Redesigning a minibinder against ribonuclease VapC

Our target is ribonuclease VapC from Rhodothermales: MSVSAYLLDTGPLVALLNQRDRYHHWAVRTIDALEAPLLTCESVVSEAWFLVRRGGGNPLRLLELLHVLDVNVMPAWSPRLEAILRRYADRISVADASLLALAEAEKGRIVVTTDRDDFTVYRIHRRQVVPTLMPPD

Our starting minibinder is: LEKMFKEPIFKQAFKFYKSSKNAEEMEKKVAKWAKENGLDSIDDQAFLTVTPLYLRREFRKRDA

Every structure and binding outcome here comes from computation, and none from measurement.

Step 1. Following Q to H at position 45 and F to Y at position 47, both in the binder's fourth helix, the predicted complex is much less stable. H45 still rests against target Q19 but loses the backbone hydrogen bond, while Y47 keeps target R61 and lets go of E64. Binder E7 also loses its salt bridge to R61. The starting design remains the current lead.

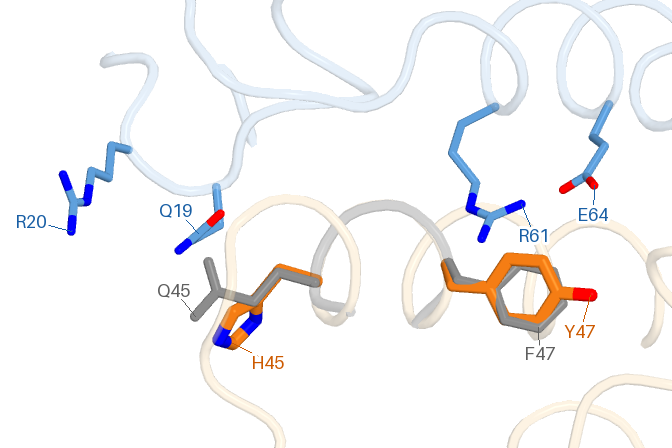
Positions 45 (Q to H) and 47 (F to Y) near target Q19, R61 and E64, with old side chains gray, new ones orange and target residues blue. Dashes in these pictures mark polar contacts in a single prediction; only those that persist from model to model count as bonds in the text.

Step 2. The variant with E to D at position 7, F to L at 47 and R to Q at 60 is predicted to be a weaker binder. The shorter D7 only grazes target R61, and L47 no longer reaches target E64. Neutral Q60 gives up the arginine's salt bridge and hydrogen bond to target D32. We keep the current lead.

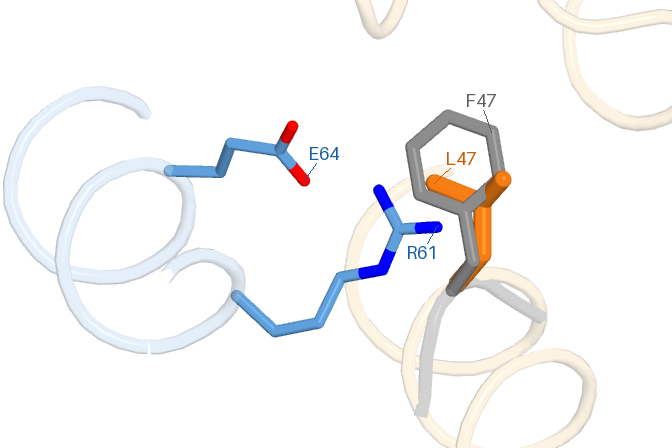
F to L at position 47, beside target R61 and E64.

Step 3. With M to G at position 4 and R to K at 60, the modelled binder holds the target far less firmly. Lysine preserves the bonds to target D32, so suspicion falls on the first helix. G4 makes a backbone hydrogen bond to target R61, but has no side chain to replace methionine against target E64 and V68. Neither substitution stays.

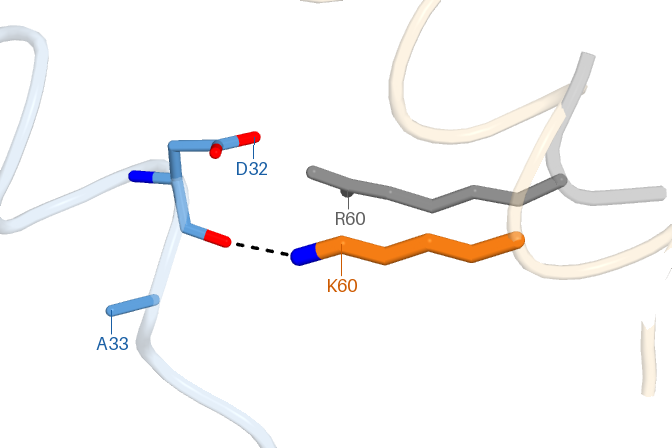
R to K at position 60, beside target D32 and A33.

Step 4. Changing E to Q at position 7 and A to D at 46 is predicted to strongly disfavor complex formation. No reliable bound arrangement emerges, so we can only reason from the old contacts. A46 sits against target L17 and R61, where a larger, charged group may fit poorly, and Q7 cannot form a salt bridge. The current lead stands.

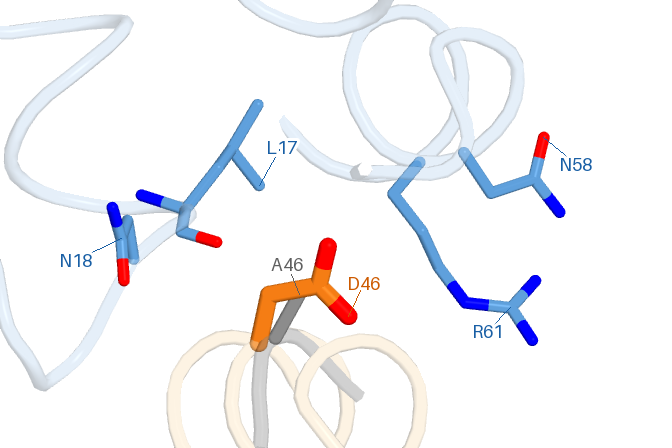
A to D at position 46, among target L17, N18, N58 and R61.

Step 5. There is reason to expect that M to H at position 4, F to D at 47 and R to N at 60 make binding much weaker. The binder's placement becomes uncertain. Swapping the ring for a carboxylate near target E64 could cause repulsion, but the methionine's packing and the arginine's charge go too, so the blame is unresolved. We discard the variant.

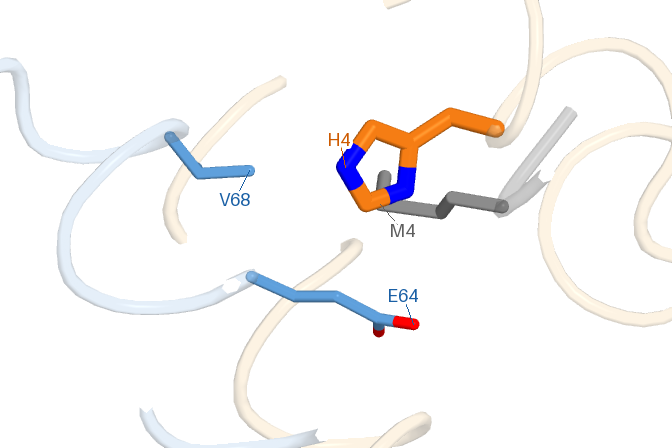
M to H at position 4, near target E64 and V68.

Step 6. So here's the deal with Q to R at position 45, A to P at 46 and L to D at 48: predicted binding is far worse. Again we have no dependable pose. Proline cannot donate a backbone hydrogen bond and may distort the fourth helix where it meets target L17, Q19 and R61, though its neighbors could also matter. None is kept.

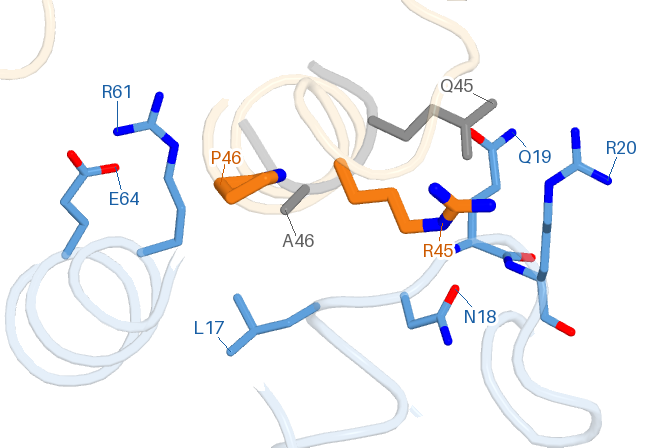
Q to R at position 45 and A to P at 46, near target L17, Q19 and R61.

Step 7. Following E to Q at position 7, Q to F at 45 and T to V at 49, the computed complex is far less stable. Its geometry is too uncertain to read. The original Q45 and T49 lie against target Q19 and H24, polar partners that may be poorly served by nonpolar replacements. The current lead is unchanged.

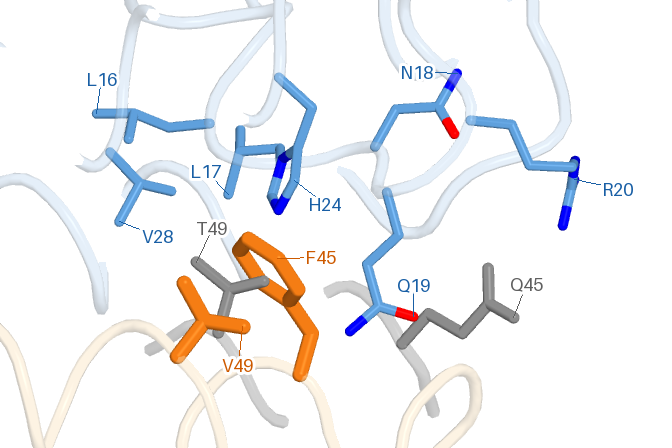
Q to F at position 45 and T to V at 49, near target Q19, H24 and V28.

Step 8. The variant with K to A at position 3 and L to F at 55 behaves as an improved binder in the prediction. Neither position, in the first and fourth helices respectively, touches the target steadily before or after, so contacts don't explain the gain. Perhaps the binder's own fold benefits. We carry both forward as the current lead.

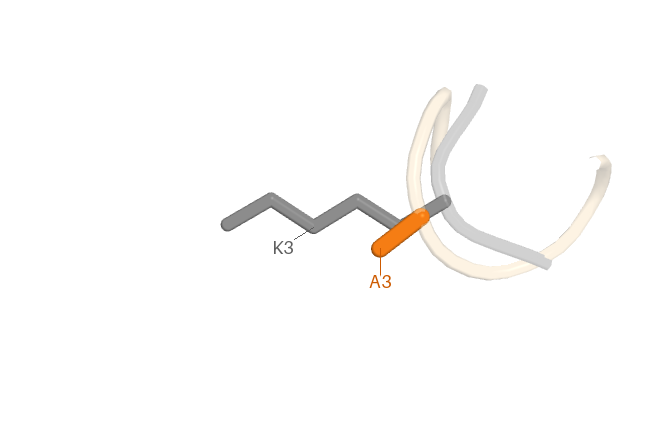
K to A at position 3, with no target residue near enough to draw.

Step 9. With D to E at position 43 and R to G at 57, the binder is expected to hold the target much less firmly. No trustworthy pose results. D43 bonds to target N58 and R61, and a longer acid may miss that geometry. Glycine, meanwhile, removes the side chain lying on target L69 and tends to loosen helices. We drop both.

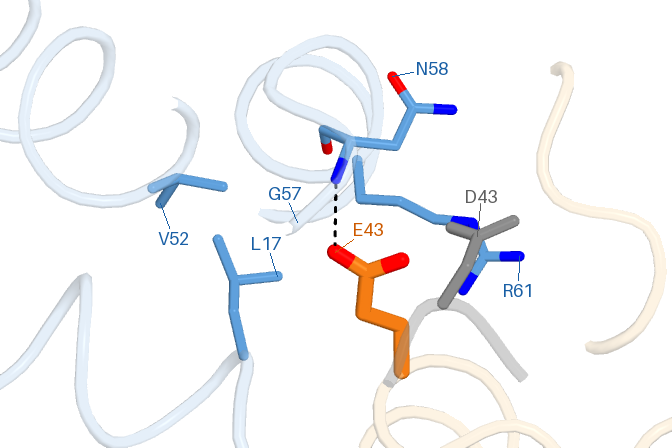
D to E at position 43, near target L17, N58 and R61.

Step 10. Substituting E to I at position 7 and R to S at 56 likely disfavors complex formation, and strongly. I7 has no charge to offer target R61, and S56 reduces a salt bridge with target D32 to a hydrogen bond. Binder D43 and A46 also lose target N58 and L17, respectively, and new packing on target L16 and L69 apparently cannot compensate. The current lead stays.

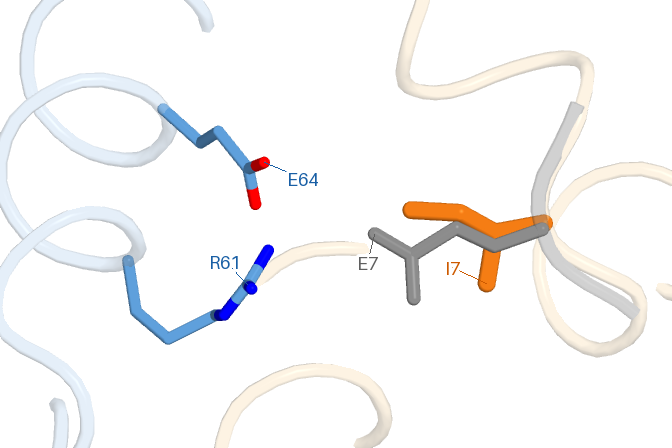
E to I at position 7, beside target R61 and E64.

Step 11. We can expect E to Y at position 7, Q to H at 45 and R to W at 57 to make binding much weaker. Y7 hydrogen-bonds to target R61 in place of the salt bridge, H45 again loses the hydrogen bond to target Q19, and bulky W57 leaves target L69 without finding another partner. Binder M4 also slips off target V68. Nothing carries forward.

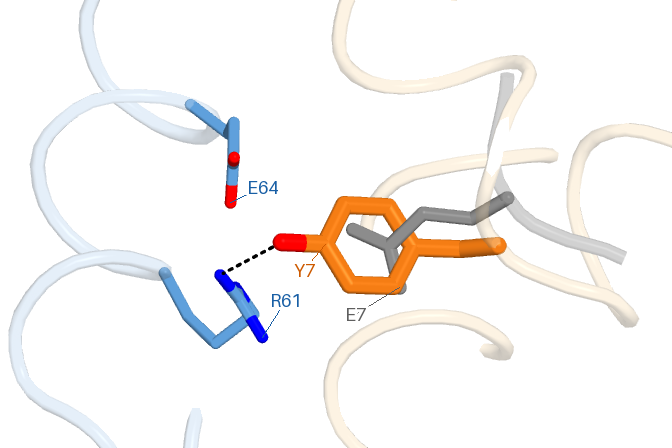
E to Y at position 7, beside target R61 and E64.

Step 12. Here's the deal with E to D at position 7, S to E at 19 and P to I at 52: predicted binding is far better. None of the new side chains holds a steady target contact. Binder I42 moves from target G56 to N18 and R20, and binder L53 gains target L69. Removing proline may regularize the fourth helix, though no variant isolates that substitution. Notice that the gain comes despite losing binder E7's salt bridge to target R61 and binder D43's hydrogen bond to target N58. This becomes the current lead.

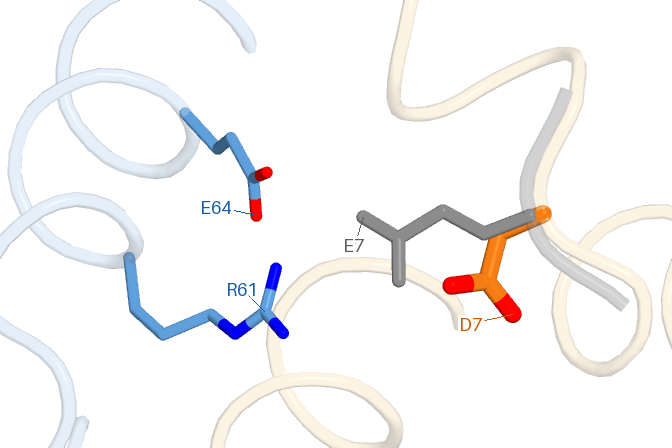
E to D at position 7, near target R61 and E64.

Step 13. Following D to W at position 43, Q to Y at 45 and R to L at 56, the modelled complex is much less stable. W43 lies on target G57, abandoning N58 and the salt bridge to R61. Y45 still meets target Q19, and L56 touches target D32 without pairing with its charge. Packing seems a poor exchange for these ion pairs, and we keep the current lead.

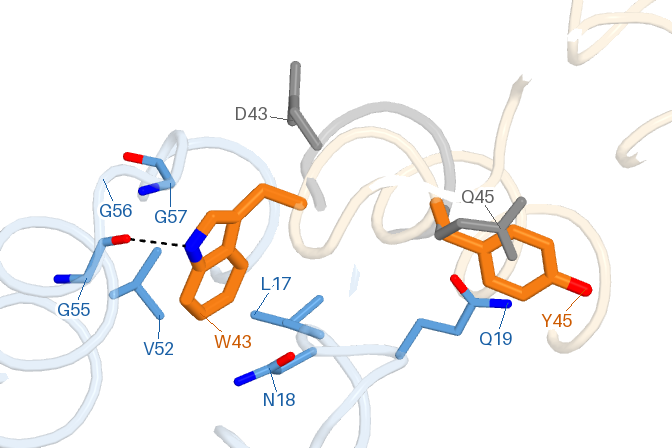
D to W at position 43 and Q to Y at 45, near target L17, Q19 and G57.

Step 14. The variant with I to T at position 42, Q to S at 45 and L to I at 53 is computed to be a poorer binder. The smaller T42 loses isoleucine's packing on target N18 and R20, while S45 retains target Q19. Branched I53 keeps target L69 but trades D32 for V68. A looser fit at 42 may contribute. We set these aside.

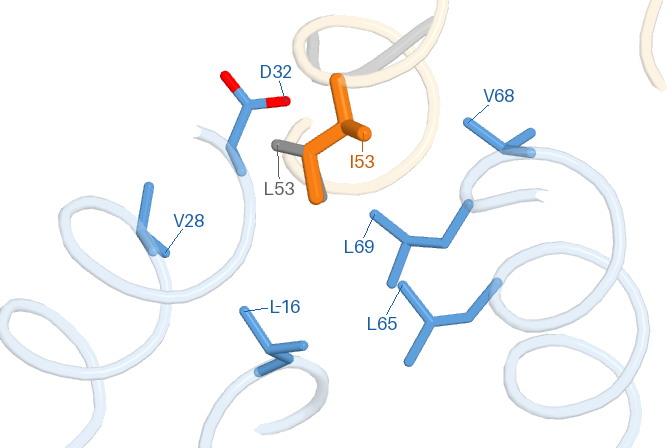
L to I at position 53, near target D32, V68 and L69.

Step 15. With D to I at position 40, D to N at 43 and R to L at 57, the predicted hold on the target is far weaker. In the loop before the fourth helix, I40 loses the backbone hydrogen bond to target Q19. N43 has aspartate's shape but only brushes target N58 and R61, suggesting that the charge matters. L57 shifts from target L69 to V68. The current lead stands.

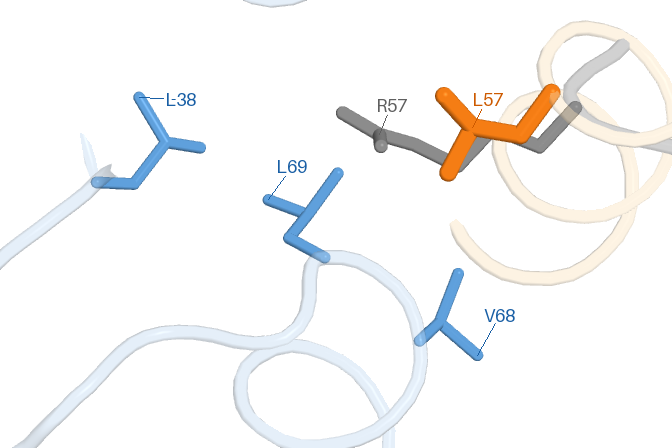
R to L at position 57, near target L38, V68 and L69.

Step 16. Changing F to Y at position 47, L to Q at 53 and R to N at 60 is expected to strongly disfavor complex formation. This time Y47 keeps target R61 and E64, and Q53 hydrogen-bonds to target D32 while still touching L69. But N60 loses its hold on D32, and binder E27 now lies near that like charge, which may outweigh the new bond. None is retained.

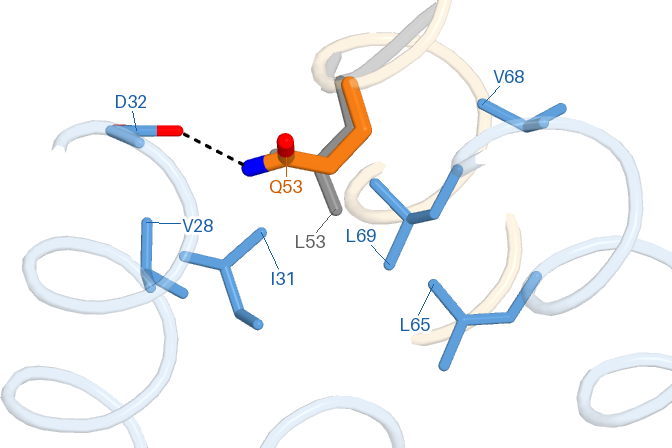
L to Q at position 53, near target V28, D32 and L69.

Step 17. There is reason to expect that Q to E at position 45 and R to E at 56 make binding far weaker. The pose cannot be trusted, but we do know that binder R56 pairs with target D32, so reversing its charge plausibly turns attraction into repulsion. Adding an acid beside target Q19 may also matter. We keep neither.

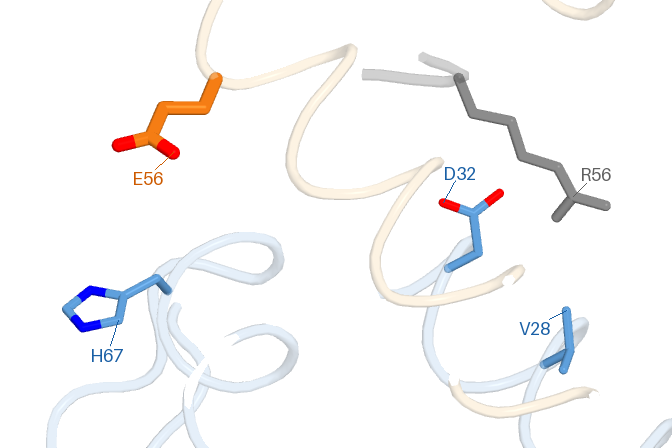
R to E at position 56, overlaid on the earlier design's pose near target V28, D32 and H67.

Step 18. And the deal with D to L at position 43 and A to V at 46? Predicted binding is much worse, with no convincing pose to inspect. Leucine cannot form a salt bridge with target R61, and branched valine may crowd the spot where alanine meets target L17 and R61. The current lead stays.

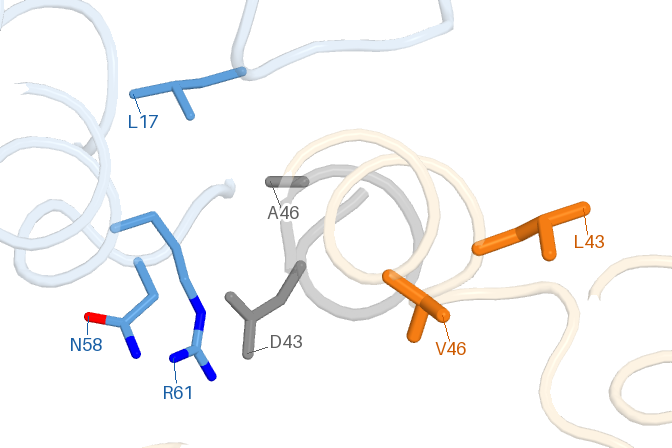
D to L at position 43 and A to V at 46, overlaid on the earlier design's pose near target L17, N58 and R61.

The best design, then, comes from step 12. It carries K to A at position 3, E to D at 7, S to E at 19, P to I at 52 and L to F at 55, and has a confidently modelled interface with far better predicted binding than the start.

Its sequence is: LEAMFKDPIFKQAFKFYKESKNAEEMEKKVAKWAKENGLDSIDDQAFLTVTILYFRREFRKRDA

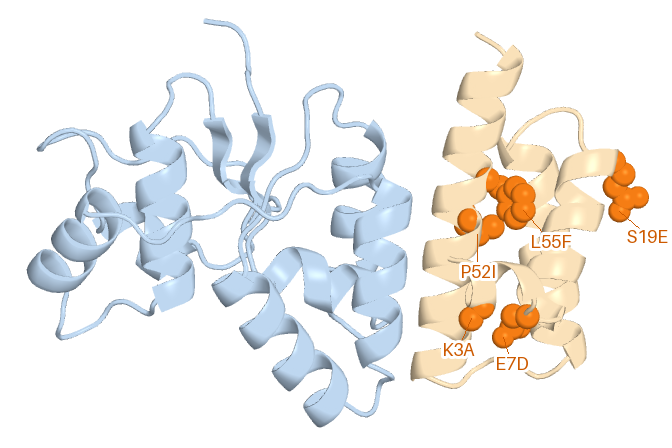
The whole final complex, with the target pale blue, the binder pale orange and side chains that differ from the start as orange spheres.

So what does this target want? Our substitutions come in groups, so preferences at individual positions are inferences. The predictions favor a fourth helix with charged anchors at either end: binder D43 for target R61, and binder R56 and R60 for target D32. Between them, they favor a small A46 against target L17 and R61, an aromatic F47 against R61 and E64, and a nonpolar L53 reaching L69. Binder V50 and Y54, never varied, cover the patch around target V68, joined by M4 from the first helix. Along the edges, the favored design keeps binder D40 and Q45 at target Q19, I42 at N18 and R20, T49 at H24, and R57 at L69.

The predictions argue against neutralizing or reversing the anchors, enlarging position 46, and putting proline or glycine into the contact helices. A salt bridge from position 7 appears dispensable. The gains they favor come from side chains with no steady target contact, which suggests preserving the binding face and refining the fold that supports it.